# Changing a nanobody's interface with a Corynebacterium Fic protein

The target was the cell filamentation protein Fic from Corynebacterium, or possibly one domain of it. The site lay on helices, where a hydrophobic patch was bordered by polar and charged side chains.

Target sequence: MSVEHLLLIAREFCRLYRVRIVSFAALAAAAGASTASVEGIPIYGTRQESAAALENVLRAVPALNAKNEEFAHFCAQVYLSVTEVM

Starting nanobody: QVQLVESGGALVQPGGSLRLSCAASGFTSGIIARRWYRQAPGKEREWVAGMQLILGLISYEDSVKGRFTISRDDARNTVYLQMNSLKPEDTAVYYCNVRTDTRYWGQGTQVTVSS

Predicted structure:
Amino acid sequence: MSVEHLLLIAREFCRLYRVRIVSFAALAAAAGASTASVEGIPIYGTRQESAAALENVLRAVPALNAKNEEFAHFCAQVYLSVTEVM
Amino acid sequence: QVQLVESGGALVQPGGSLRLSCAASGFTSGIIARRWYRQAPGKEREWVAGMQLILGLISYEDSVKGRFTISRDDARNTVYLQMNSLKPEDTAVYYCNVRTDTRYWGQGTQVTVSS
Repeated sequence: MSVEHLLLIAREFCRLYRVRIVSFAALAAAAGASTASVEGIPIYGTRQESAAALENVLRAVPALNAKNEEFAHFCAQVYLSVTEVM
Repeated sequence: QVQLVESGGALVQPGGSLRLSCAASGFTSGIIARRWYRQAPGKEREWVAGMQLILGLISYEDSVKGRFTISRDDARNTVYLQMNSLKPEDTAVYYCNVRTDTRYWGQGTQVTVSS
């Protein structure tokens, strides 16, 4: 998940649930964690693991002024929705 | 309380066009994606087209690309599938799908392409 995509998700969540972004660094950290790799080999072997990494960082490092647990889950679900075709 | 209602399925000739509709109501959770699937007799259900609403992404299965177009009407909470240049192999029951934190399915609308 790119930082740009995560910012778009955060903006939409904030519009829907009337909250604000208070830490762009938290968003960048979560995006980085979800796409982590070593020498071009992804650290996470499944989409589910990457979604969990994204969710875990957003829960641990709040990006919003409120509703960070709901936001973390929302982001994971949006991530999974992009790669689902079945 | 949640409802998905597909409409617009019909019998059409090869080369014809058809527009399917999927009206959604009763959703309290944020809708993340709206998708179309189809199932031909004796085959597994397959994904056809999707609109990821949060990121504004639209995608299509390769065999329908260039012929089918997904679109939305926010005022009516409705998603459309415009199907052009229809072929006999497009014959199937078409299902709409709504993705929230879970998934919801409509009951389907029959599309038949034959002479």

All structures and outcomes here were computed, and none came from measurement. Residues are numbered sequentially along each chain, not by an antibody scheme.

In the starting model, the binder's Ile32 and Ile54 covered the patch around target Phe74 and Val78. Binder Gln52 hydrogen-bonded to target Ser81, while binder Arg35, Arg99 and Arg103 formed salt bridges with target Glu84. Each design was built on and compared with the best so far, called the reference.

## Proline in place of Ile32

With proline in place of Ile32 in CDR1, much predicted affinity was lost. Isoleucine had rested against target Phe74, Gln77 and Val78, and the variant could not be placed reliably. Proline is shorter and restricts the backbone, so it may have distorted the loop. Isoleucine stayed.

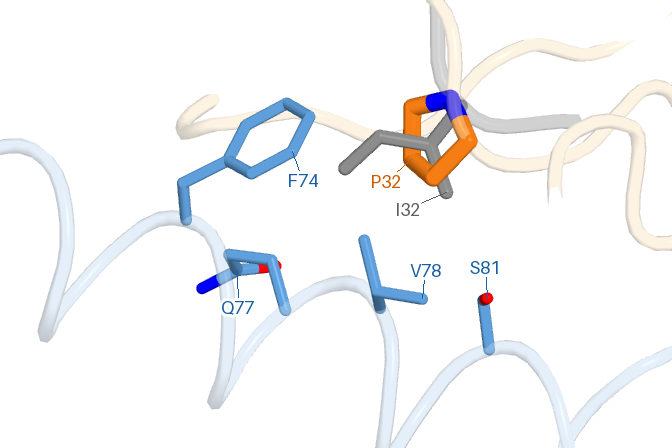
Proline in place of Ile32 near target Phe74, Gln77, Val78 and Ser81, with the old side chain gray, the new one orange and target residues blue. Here and below, any dashes link polar atoms that lie close in one sampled model; a bond that most other predictions lack is treated as absent in the text.

## Glycine in place of Arg103

Glycine in place of Arg103 in CDR3 gave a binder predicted to be looser than the reference. Glycine cannot reproduce arginine's salt bridge to target Glu84, a possible cause, although the new pose was uncertain. The change was dropped.

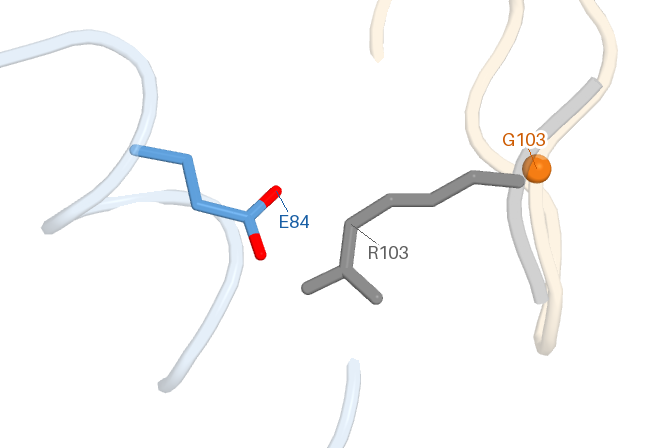
Glycine in place of Arg103, beside target Glu84.

## Glutamate in place of Leu55, leucine in place of Asp101

Relative to the reference, the design with glutamate at 55 and leucine at 101 was predicted to bind worse. Leu55 in CDR2 had lain against target His5 and Leu8, while Asp101 in CDR3 had grazed target His73 and Gln77. No dependable pose emerged, and the two effects could not be separated. Neither change was kept.

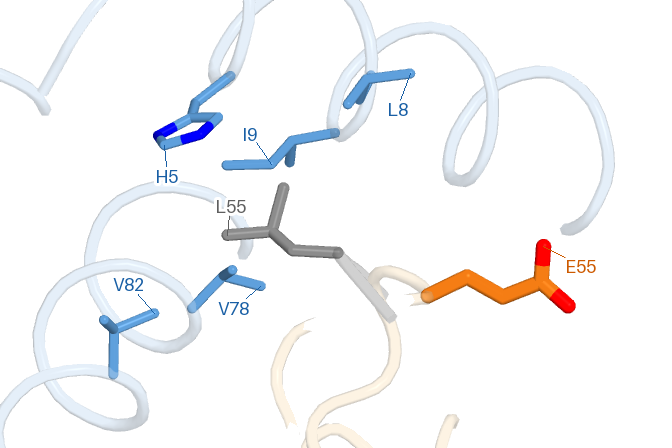
Glutamate in place of Leu55, overlaid on the earlier pose, near target His5, Leu8, Ile9, Val78 and Val82.

## Glutamine in place of Arg103

All told, the design with glutamine in place of Arg103 was computed to bind more weakly. Glutamine is long and polar but neutral, so lost attraction to target Glu84 may have mattered, though the model was too uncertain to show it. The starting design remained the reference.

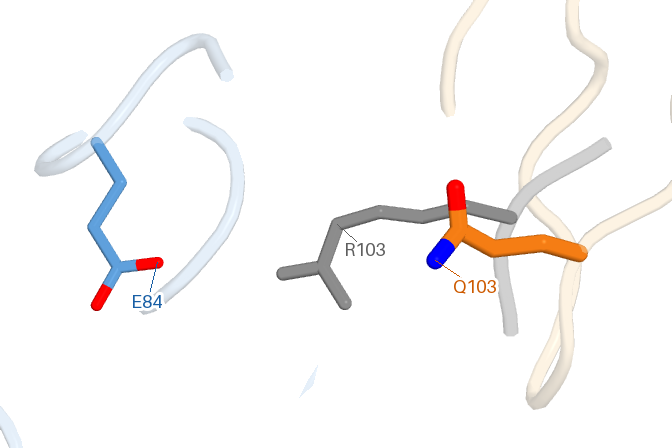
Glutamine in place of Arg103, beside target Glu84.

## Threonine in place of Gly30

The binder with threonine in place of Gly30 was predicted to outbind the reference. This CDR1 glycine had only brushed target Tyr17, whereas threonine hydrogen-bonded to it. A small polar residue seemed to suit the tyrosine's hydroxyl-bearing ring. This design became the reference.

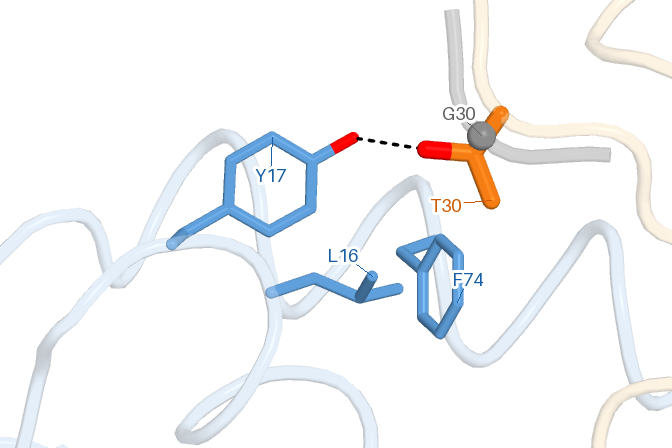
Threonine in place of Gly30, near target Leu16, Tyr17 and Phe74.

## Leucine in place of Asp101

When leucine in place of Asp101 was tried alone, predicted binding worsened. Leucine pressed against target His73 and Gln77, which aspartate had hardly reached. Binder Thr30 and Leu57 also gained packing against target Leu16 and Val82, respectively. The added contact did not help, perhaps because a hydrophobic side chain was a poor partner for two polar ones. Aspartate stayed.

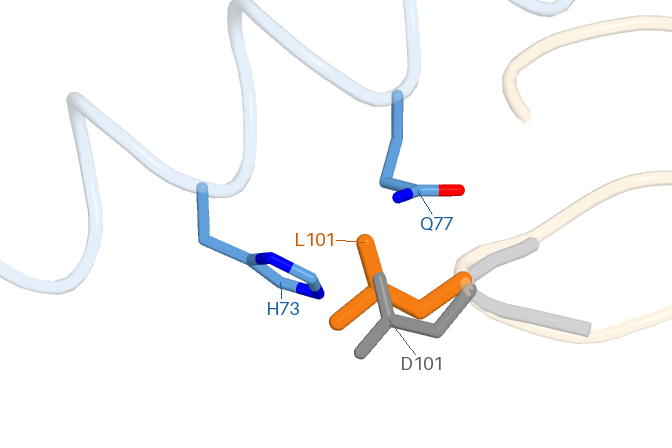
Leucine in place of Asp101, near target His73 and Gln77.

## Asparagine in place of Leu55, glutamate in place of Asp101

As a result of asparagine at 55 and glutamate at 101, predicted affinity fell sharply. In the reference, Leu55 met target Ile9 and Val78, and Asp101 skimmed target His73 and Gln77. The variant had no trustworthy pose. Polar asparagine may have suited those hydrophobic partners poorly, but the longer acid could also have contributed. Both were discarded.

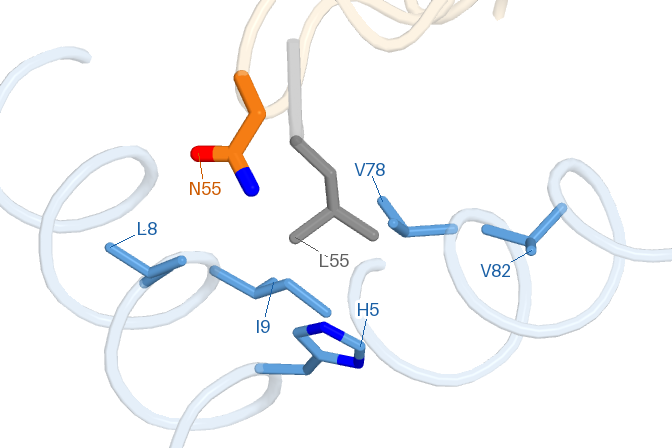
Asparagine in place of Leu55, overlaid on the earlier pose, near target His5, Leu8, Ile9, Val78 and Val82.

## Glycine in place of Arg35

Glycine in place of Arg35 left a binder expected to be looser than the reference. This CDR1 arginine had hydrogen-bonded to the backbone of target Ser81 and lain against Glu84 in a salt bridge. Glycine made no lasting contact. New packing by binder Ile32 on target Phe74, and binder Arg99 on target Ser81, apparently failed to compensate. Arginine was retained.

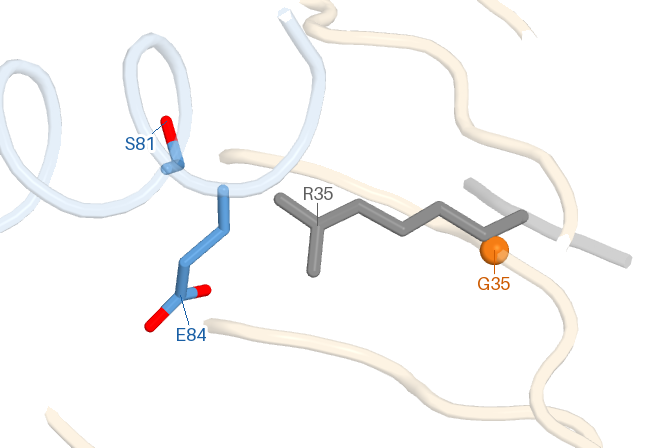
Glycine in place of Arg35, near target Ser81 and Glu84.

## Leucine in place of Gln52

Compared with the reference, the design with leucine in place of Gln52 was predicted to bind far worse. The CDR2 glutamine had hydrogen-bonded to target Ser81 and leaned on Val82. Leucine's side chain cannot form hydrogen bonds, a plausible cause that the unresolved pose could not confirm. The change was rejected.

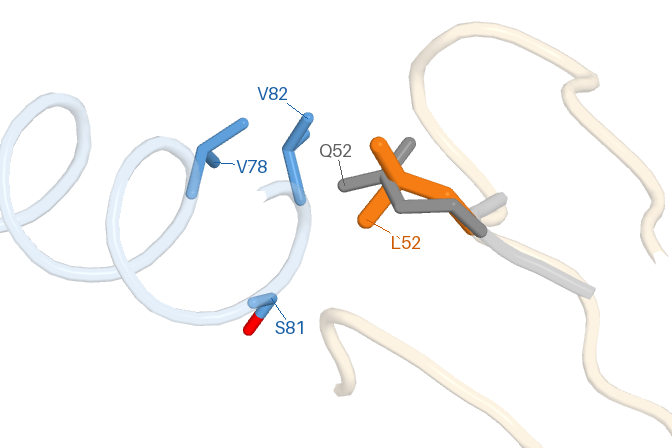
Leucine in place of Gln52, near target Val78, Ser81 and Val82.

## Tyrosine in place of Gln52

Overall, the design with tyrosine in place of Gln52 was modelled as binding more weakly. Tyrosine lay against target Ser81 and Val82 without glutamine's hydrogen bond. Binder Thr30 also lost its bond to target Tyr17, and binder Ile54 its packing against target Val78, suggesting that the bulky ring shifted the interface. Glutamine stayed.

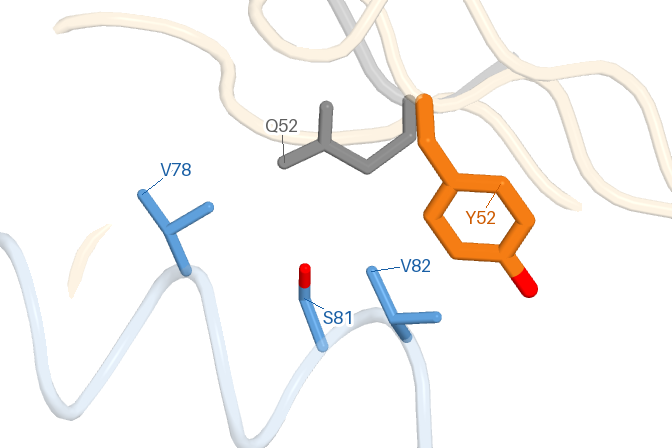
Tyrosine in place of Gln52, near target Val78, Ser81 and Val82.

## Histidine in place of Arg35

The binder with histidine in place of Arg35 was predicted to fall far short of the reference. Arginine's bonds to target Ser81 and Glu84 gave way to a faint touch on Ser81, probably because histidine is shorter and mostly uncharged. The contacts did not explain why it fared worse than glycine. Arginine was kept.

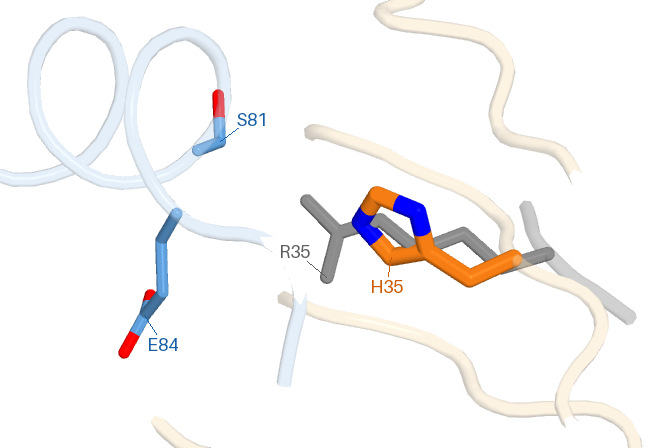
Histidine in place of Arg35, near target Ser81 and Glu84.

## Asparagine in place of Arg103

With asparagine in place of Arg103, predicted binding improved. In this reference, unlike the start, arginine only grazed target Glu84, so there may have been less to lose than when glycine and glutamine were tried. Asparagine's contact was equally faint, leaving the gain unexplained. This design, which also carried Thr30, became the reference.

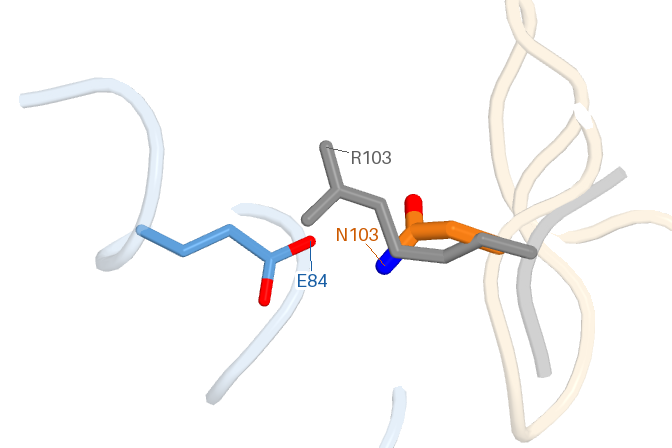
Asparagine in place of Arg103, beside target Glu84.

## Leucine in place of Asn103

As a result of leucine in place of Asn103, a great deal of computed affinity was lost. Asparagine had scarcely met target Glu84, and the variant's placement was unreliable. A hydrophobic group may be unwelcome near that acid, but contacts did not explain so large a loss. Asparagine stayed.

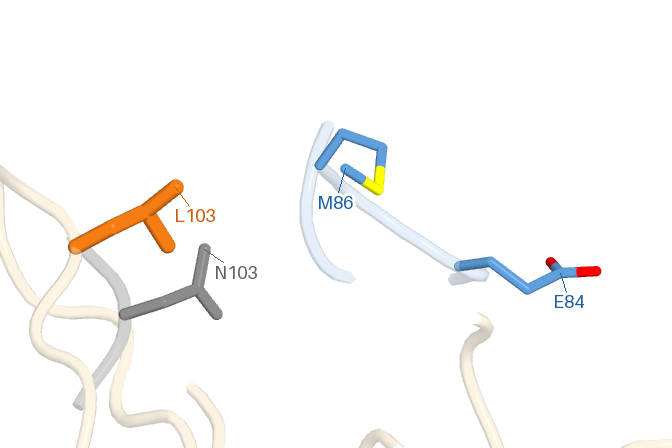
Leucine in place of Asn103, near target Glu84 and Met86.

## Leucine in place of Ile32, asparagine in place of Gln52

Leucine at 32 with asparagine at 52 gave a binder predicted to be tighter than the reference. Where isoleucine had contacted target Gln77 and Val78, leucine also reached Phe74 and Ser81. Asparagine preserved the hydrogen bond to target Ser81 and the packing against Val82. Different branching, a shorter amide or both may have improved the fit. Both changes entered the reference.

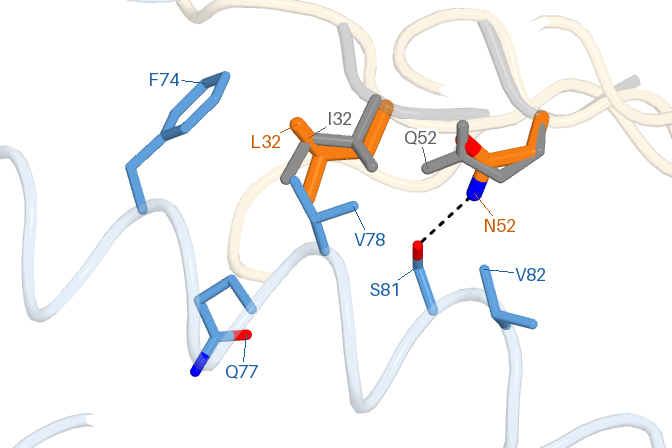
Leucine in place of Ile32 and asparagine in place of Gln52, near target Phe74, Gln77, Val78, Ser81 and Val82.

## Glutamine in place of Asp101

Relative to the reference, the design with glutamine in place of Asp101 was expected to bind much worse. Aspartate had by then gained a hydrogen bond to target His73. The longer, neutral glutamine may have disrupted it, though no firm pose was available to check. Aspartate was retained.

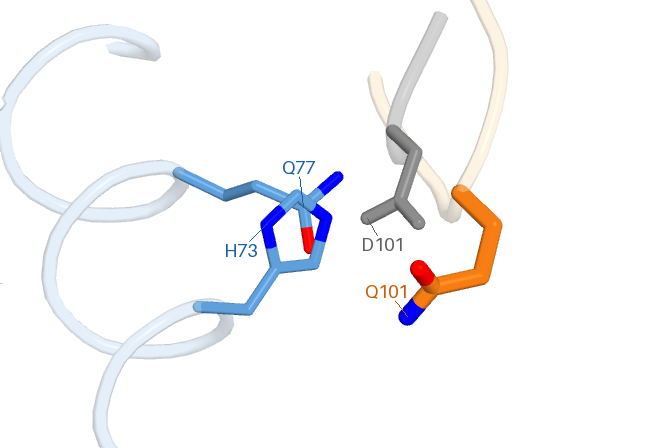
Glutamine in place of Asp101, near target His73 and Gln77.

## Proline in place of Leu32, aspartate in place of Asn103

All told, the design with proline at 32 and aspartate at 103 was predicted to bind far more weakly. Its pose was uncertain. Proline may have undone leucine's packing against target Phe74, Gln77, Val78 and Ser81, while aspartate may have repelled target Glu84, which asparagine had lightly touched. Neither change was kept.

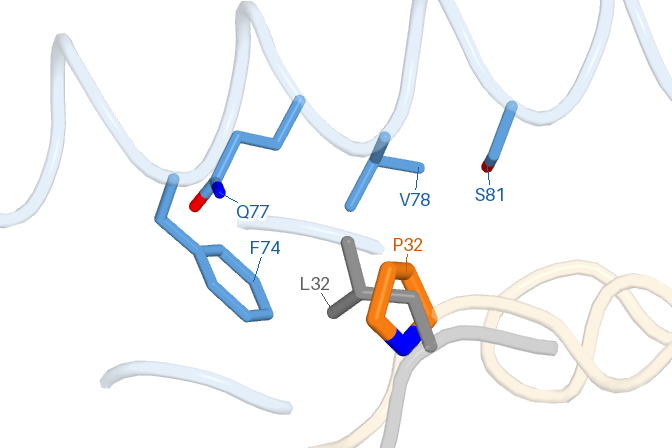
Proline in place of Leu32, near target Phe74, Gln77, Val78 and Ser81.

## What this target wants from a binder

The best design carried threonine in place of Gly30, leucine in place of Ile32, and asparagine in place of both Gln52 and Arg103. It was predicted to bind far better than the start, with a confidently modelled interface.

Final nanobody: QVQLVESGGALVQPGGSLRLSCAASGFTSTILARRWYRQAPGKEREWVAGMNLILGLISYEDSVKGRFTISRDDARNTVYLQMNSLKPEDTAVYYCNVRTDTNYWGQGTQVTVSS

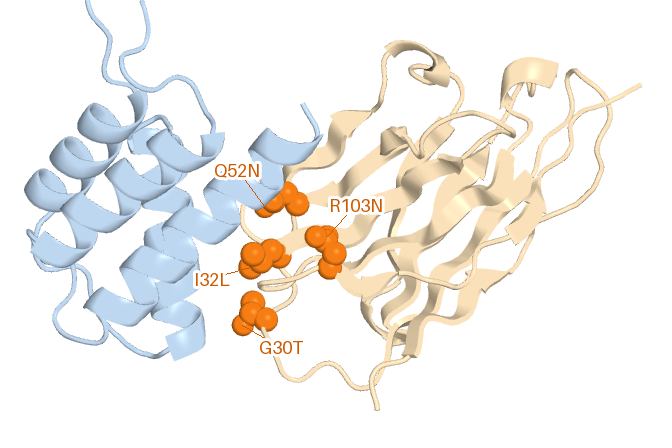
The final complex, with the target pale blue, the binder pale orange and side chains that differ from the start as orange spheres.

The predictions favored a hydrophobic center, with binder Leu32, Ile54 and Leu55 together covering target Leu8, Ile9, Phe74 and Val78. Binder Arg35 and Arg99 supplied long, positive side chains for target Glu84, and framework Trp47 rested on target Val85. Of these binder residues, Trp47, Ile54 and Arg99 were never varied.

Around that center, the predictions favored short polar binder residues: Thr30 for target Tyr17, Asn52 for target Ser81 and Asp101 for target His73, along with Asn103, whose benefit remained unexplained. They disfavored proline at 32, glycine or histidine at 35, leucine or tyrosine at 52, leucine or glutamine at 101, and leucine at 103. Glycine and glutamine at 103 also lost ground, though tried only on the starting design. Polar residues at 55 appeared only in paired changes, so the case against them was less certain.